On one helix of the 3'-5' exonuclease from Vibrio anguillarum sits a tyrosine whose ring meets two prolines of a designed antibody Fv. Around it, the binding site mixes acidic side chains, hydrophobic patches and exposed backbone. Every structure and binding effect here is computed, and none has been tested at the bench.

The target, possibly one domain of the enzyme: MSWKQLNLENSVILDTETTGLDSDARICEISIIDALSGDVLYSNLVSPLRSIPDDAQKIHGITDADVQSSPSFDYVWNEIKSILF

The starting antibody: VH: QVQLQQSGAELVRPGTSVKVSCKASGYTSRHNFIEWIKQRPGQGLEWIGVINLAASYTNYNEKFRVKATLTADKSSSTAYMQLSSLTSDDSAVYFCARRYSFYWGQGTLVTVSA VL: DIVMTQAAPSVPVTPGESVSISCRSSKSLLDSYGDNLLFWFLQRPGQSPQVLIYRVSNLYSGVPDRFSGSGSGTAFTLRISRVEAEDVGVYYCMQGLEPPPTFGSGTRLEIK

Folding the sequences together gives this model.
């Protein structure tokens, strides 16, 4: 019986907030954290390009005003590709 | 209200470096991005790059990757841009701006004169 | 990089009349959710640029409703109805679809 050592080097934790939990949900916040050090590598609001429902706002506190001129997901994806891969 | 206060005008010699600052005050954002934009007299706007004051993230326009270095002091909410190996082409007004709200600083005039 | 083109370097207008300013992009600004990431800014003489319109047609807070935006894909228009003296300045379009964000060369609005 052998044990594998978990290697956290080059690993990240992706944390998101969304407009809801259904299949139509869109991202409104992304954070990327170095799994080994816990350093925040990236954190940004993302415009979901539609209204954030009140029940989602009550959970994460992000409002339509907070994301009014934030980048869209496509823009953010281009910024974070190199962090994730 | 979010405000961006930039450092004062600079008169510098060719071949030297200059460091300009942009202090963010007012409403605090956990996703505080400061962008830098160049405007030469009578010319348009060029995006230089961005720094995140809340994380270890920078990104540069390839045209400015060697010319500009973006740093920050997170405790004072201040972003810095250093321009190196100055030439007359670097004479411009340099703006900082908040990405989230598109609030602009007042601009810093850099004049490179022999 | 996406090239943004404003073909008219200046547009003269008589106060009280309407004017349109055109902007084209070298590729579609339509994102994966079906919105166009096109923005309009005004730089008045001696001032910093200020955002007027985000995502084609949404007026930024405090911008008068005589400003409007339209277009999709690669062609966009800013319309100013009932032009006032305070509208004098240079109008820039900008794409926010992908980094680096890029600006048009600007269109100067001139009172004739």

Numbering runs sequentially along each chain rather than by an antibody scheme. Antibody residues are marked VH or VL, and unmarked residues are the target's. Each trial changes the parent sequence, the best design so far.

## Trial 1: VH 57 and VL 97

What happens with Y to R at VH position 57 and L to F at VL position 97? The tyrosine rests against Y42, E79 and I83, while the leucine grazes D74 and Y75.

Predicted affinity falls sharply, and both changes are dropped. The variant cannot be placed reliably on the target. Losing the aromatic packing may matter, but so may the bulkier VL side chain.

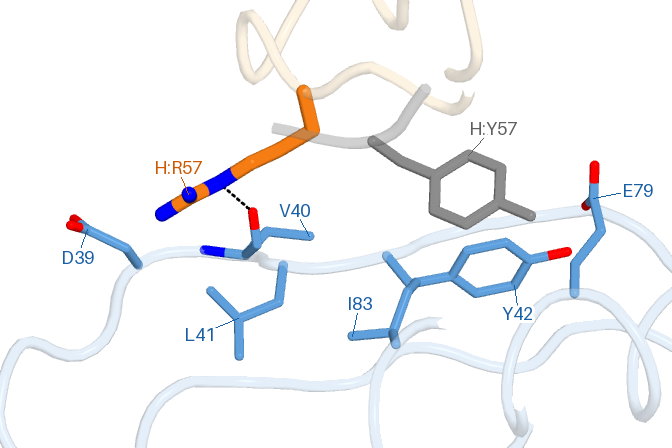
Y to R at VH position 57 near Y42, E79 and I83, with the old side chain gray, the new one orange and target residues blue. These views use one predicted model apiece and draw its polar contacts as dashes; only those that persist from model to model count as bonds in the text.

## Trial 2: VH 54 and VH 100

How about A to N at VH position 54 with Y to F at VH position 100? The alanine just reaches V40, and the tyrosine lies against S70.

The pair is predicted to be helpful and enters the parent sequence. VH N54 remains peripheral, while VH F100 settles against P71 and Y75. Shedding the hydroxyl plausibly suits this hydrophobic patch, although neither change is tested alone.

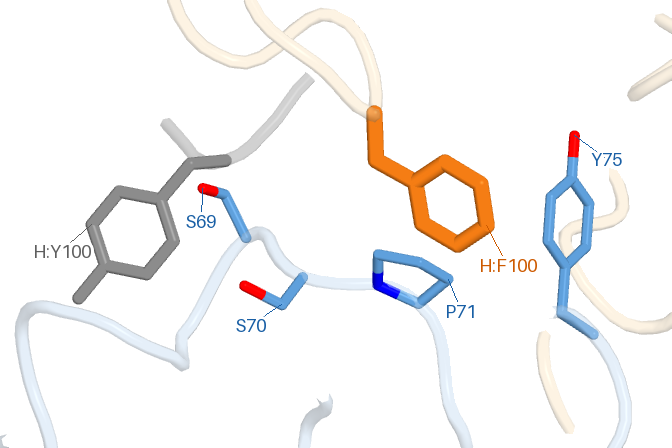
Y to F at VH position 100 near S70, P71 and Y75, with the old binder overlaid on the new pose.

## Trial 3: VH 99

What does a charge reversal, R to E at VH position 99, do? The arginine contacts P71 and forms a salt bridge with E79.

Predicted affinity rises, and the change is kept. The glutamate hydrogen bonds to S69. VH H31 also gains a hydrogen bond and packing there, and VL L37 gains contact with S72. Together, these seem to outweigh the lost salt bridge.

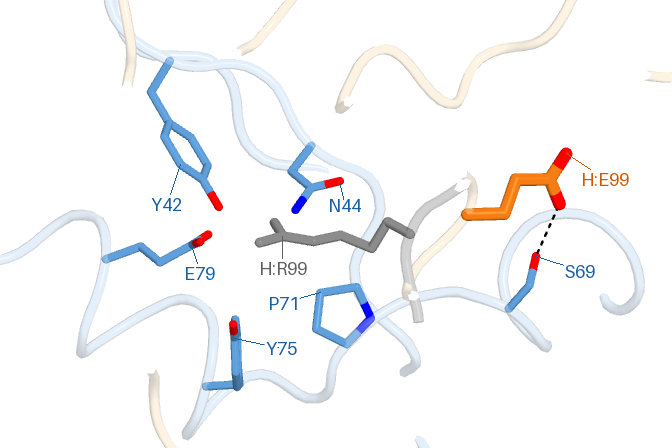
R to E at VH position 99, with S69, P71 and E79.

## Trial 4: VH 54 and VL 60

Do N to V at VH position 54 and Y to S at VL position 60 matter? The old residues only brush V40 and Q68, respectively.

The changes are predicted to be harmless but bring no gain, so the parent sequence stands. The valine skims V40 and S43, the serine has no lasting contact, and VH A55 picks up L41. Both positions are probably too peripheral to contribute much.

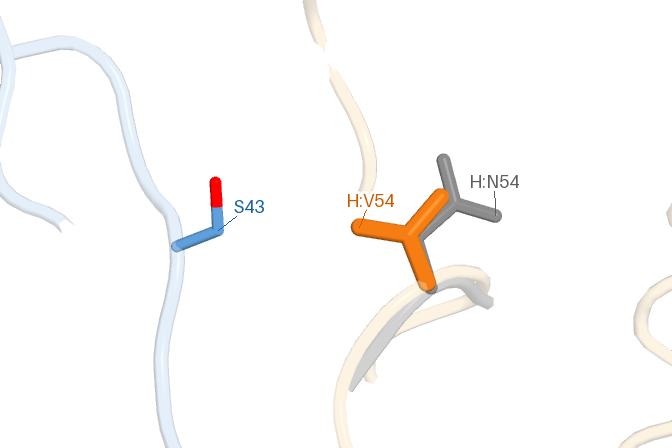
N to V at VH position 54, beside S43.

## Trial 5: VL 33

What follows from Y to D at VL position 33? The ring lies against R26 and L49.

The variant is expected to be a much weaker binder and is discarded. The aspartate forms a salt bridge with R26 and still touches L49, while VH H31 loses its packing against S69. A small, charged group is costly to strip of water and likely a poor substitute for a broad nonpolar surface.

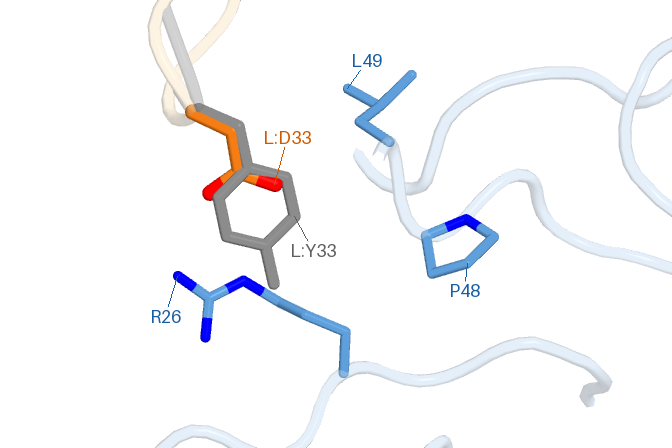
Y to D at VL position 33, with R26, P48 and L49.

## Trial 6: VL 32

How does S to P at VL position 32 fare? The serine hydrogen bonds to D74 through both its backbone and its side chain.

Predicted affinity falls, so serine stays. Proline touches D74 but makes neither bond, having no backbone NH or hydroxyl. That loss probably outweighs a new contact between VH F102 and Q68.

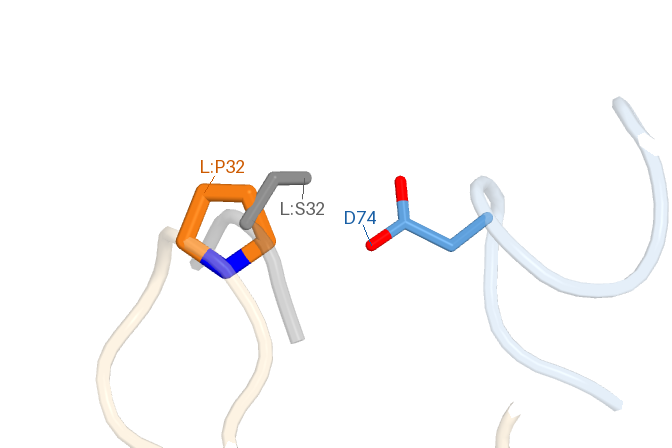
S to P at VL position 32, beside D74.

## Trial 7: VL 33

What about Y to L at VL position 33, again replacing the ring that meets R26 and L49?

Predicted affinity holds steady, and the parent sequence retains tyrosine. Leucine preserves both contacts. Set beside the aspartate result, this suggests that hydrophobic bulk matters here and aromaticity is optional.

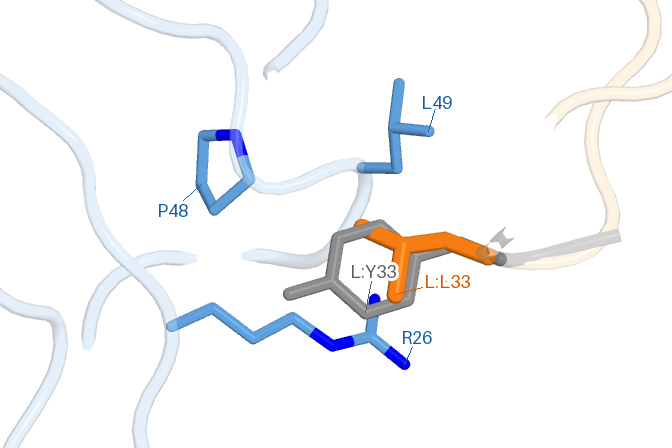
Y to L at VL position 33, with R26, P48 and L49.

## Trial 8: VH 52 and VL 35

What comes of N to F at VH position 52 plus D to E at VL position 35? The asparagine hydrogen bonds to the backbone of S43, and the aspartate touches L49.

This design is expected to be a stronger binder and becomes the parent sequence. VH F52 spreads across Y42, S43 and N44, VH Y57 gains a backbone hydrogen bond with L41, and VL E35 stays on L49. VH H31 loses packing against S69, as does VH F33 against Y42. Fuller coverage of the target strand may explain the gain, though the VL change could contribute.

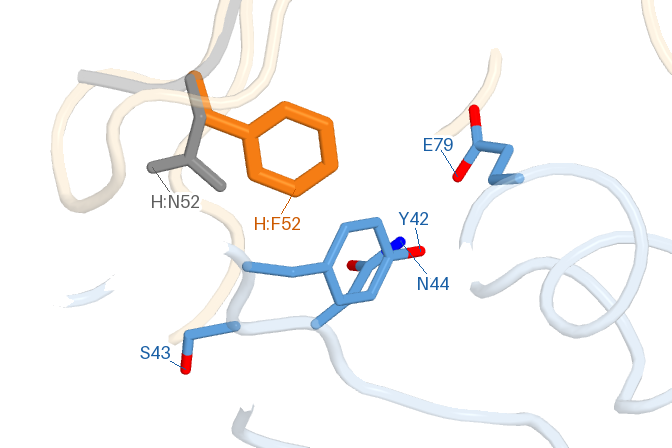
N to F at VH position 52, alongside Y42, S43 and N44.

## Trial 9: VL 54 and VL 99

Where do Y to G at VL position 54 and P to L at VL position 99 lead? The framework tyrosine packs against and hydrogen bonds to Q68, and the proline meets Y75 and N78.

The pair is predicted to be harmful and is left behind. Glycine loses hold of Q68, while leucine contacts Y75 and E79. VL R55 also loses L49, and VL L97 loses a backbone hydrogen bond with Y75. Either the missing ring or a loosened loop could be responsible, despite a new bond from VH N54 to the S43 backbone.

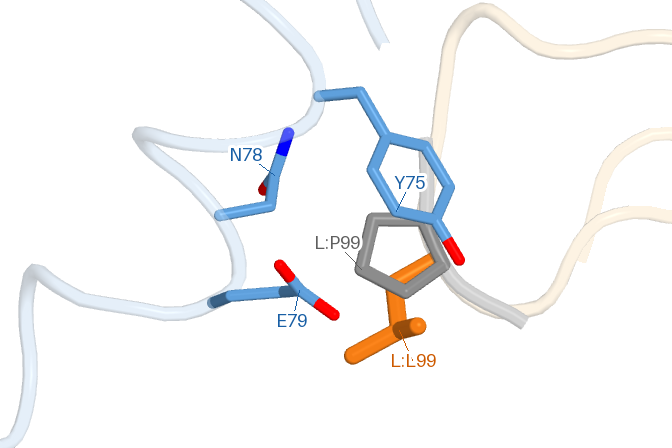
P to L at VL position 99, with Y75, N78 and E79.

## Trial 10: VH 56 and VL 37

What is the effect of S to T at VH position 56 with L to Q at VL position 37? The serine pairs backbone to backbone with V40, and the leucine leans on S72.

Predicted binding is essentially unchanged, and neither change is adopted. Both contacts survive, and VL R55 adds a hydrogen bond to the Q68 backbone. A backbone contact can presumably accommodate either small side chain.

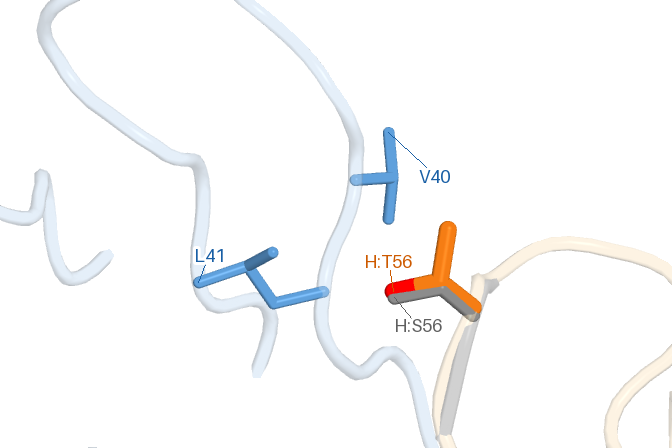
S to T at VH position 56, near V40 and L41.

## Trial 11: VH 55 and VL 37

What if L to Q at VL position 37 comes instead with A to S at VH position 55? The leucine touches S72, and the alanine nestles against V40 and Y42.

Predicted affinity falls, leaving the parent sequence in place. Glutamine keeps S72, but serine shifts to L41 and hydrogen bonds to its backbone. The backbone bonds from VH S56 to V40 and VH Y57 to L41 disappear. Since the glutamine is tolerated in trial 10, disruption by the serine is the likelier explanation, though it is not isolated.

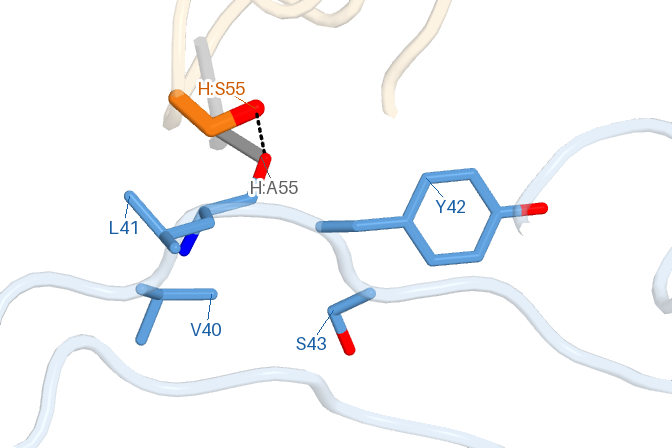
A to S at VH position 55, with V40, L41 and Y42.

## Trial 12: VH 57 and VL 31

How do Y to T at VH position 57 and D to R at VL position 31 play out? The tyrosine contacts Y42, E79 and I83 and pairs with the L41 backbone. The aspartate sits against the like-charged D74.

The combination is predicted to be very harmful and is rejected. No dependable pose emerges, so contacts cannot explain the result. Trial 1 also removes this tyrosine, which hints at its importance without proving it.

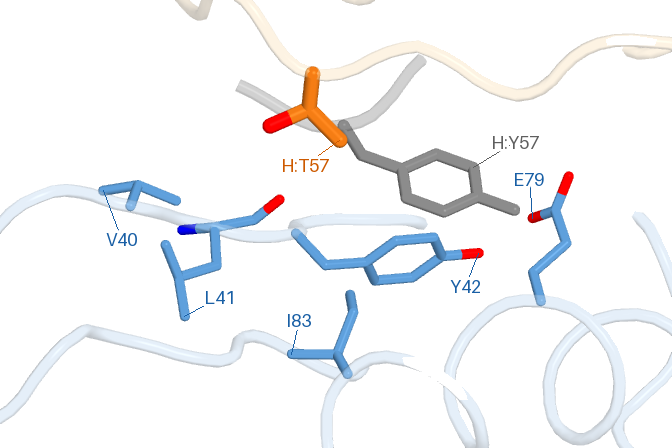
Y to T at VH position 57 near Y42, E79 and I83, with the variant overlaid on the earlier design's pose.

## Trial 13: VH 52 and VL 35

What happens with F to L at VH position 52 and E to Q at VL position 35? The ring covers Y42, S43 and N44, and the glutamate touches L49.

The variant is expected to be a weaker binder and is set aside. Glutamine keeps L49, but leucine reaches only Y42, and VH Y57 loses its bond with L41. Reduced strand coverage is a plausible cause, although the lost charge may also count.

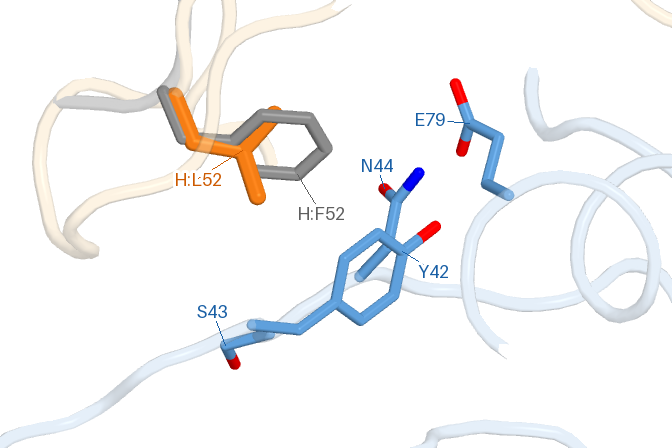
F to L at VH position 52, alongside Y42, S43 and N44.

## Trial 14: VH 30 and VL 37

What do R to G at VH position 30 and L to E at VL position 37 do? In the parent sequence, the arginine contacts L45 and I62, bonds to the H60 and G61 backbones, and forms a salt bridge with D66. The leucine meets S72.

The pair is predicted to be harmless, with no advantage to carry forward. Glycine merely grazes L45, while glutamate keeps S72. VL R55 gains hydrogen bonds to the Q68 and S70 backbones, and VL L97 meets D74. These may compensate, or the arginine may contribute less than its contacts suggest.

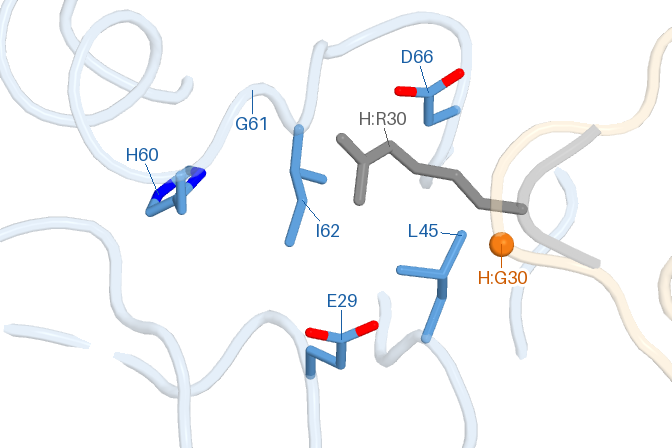
R to G at VH position 30, with L45, H60, G61, I62 and D66.

## Trial 15: VH 99 and VL 33

How does E to Q at VH position 99 combine with Y to D at VL position 33? The glutamate hydrogen bonds to S69, and the tyrosine rests on R26 and L49.

Predicted affinity falls, and neither change is kept. Glutamine preserves the S69 bond, while aspartate again pairs with R26 and touches L49. Given trial 5, the aspartate is the probable cause.

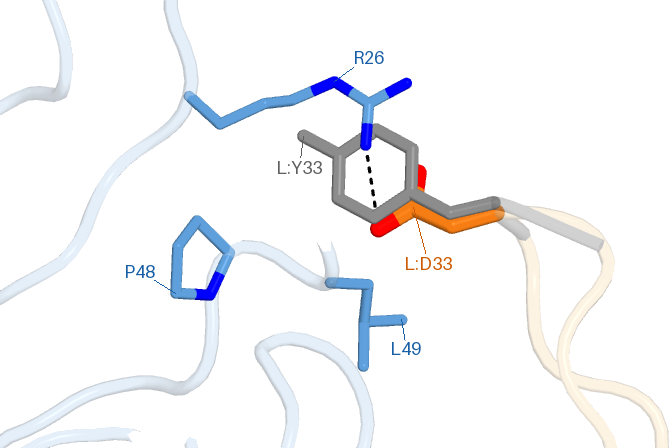
Y to D at VL position 33, near R26, P48 and L49.

## What this target wants

The best design comes from trial 8 and is expected to be a much stronger binder than the start. Its new residues are VH F52, VH N54, VH E99, VH F100 and VL E35.

Its sequence: VH: QVQLQQSGAELVRPGTSVKVSCKASGYTSRHNFIEWIKQRPGQGLEWIGVIFLNASYTNYNEKFRVKATLTADKSSSTAYMQLSSLTSDDSAVYFCAREFSFYWGQGTLVTVSA VL: DIVMTQAAPSVPVTPGESVSISCRSSKSLLDSYGENLLFWFLQRPGQSPQVLIYRVSNLYSGVPDRFSGSGSGTAFTLRISRVEAEDVGVYYCMQGLEPPPTFGSGTRLEIK

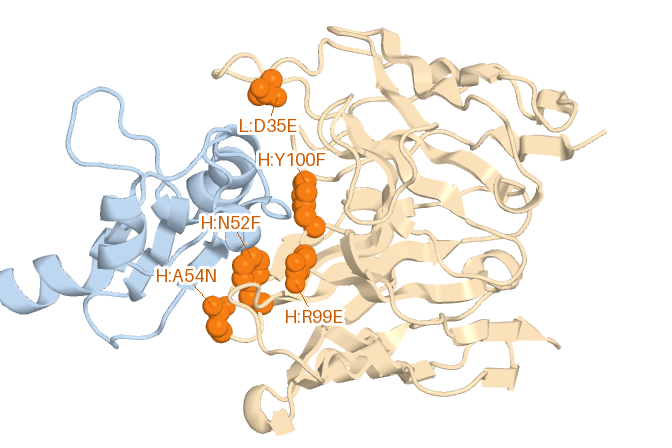
The final complex, with the target pale blue, the binder pale orange and side chains that differ from the start as orange spheres.

Along V40 to N44, the predictions favor aromatic rings at VH 52 and VH 57, a small alanine at VH 55, and intact backbone pairing through VH 56 and VH 57. They also favor phenylalanine at VH 100 against P71 and Y75, and retaining VL Y54 by Q68 and VL P99 by Y75. All of these preferences rest on paired changes.

Single changes give firmer guidance. The predictions prefer glutamate over arginine at VH 99, a hydrogen-bonding serine at VL 32, and tyrosine or leucine at VL 33. They argue against proline at VL 32, and strongly against trading hydrophobic packing at VL 33 for an aspartate, even one that forms a salt bridge.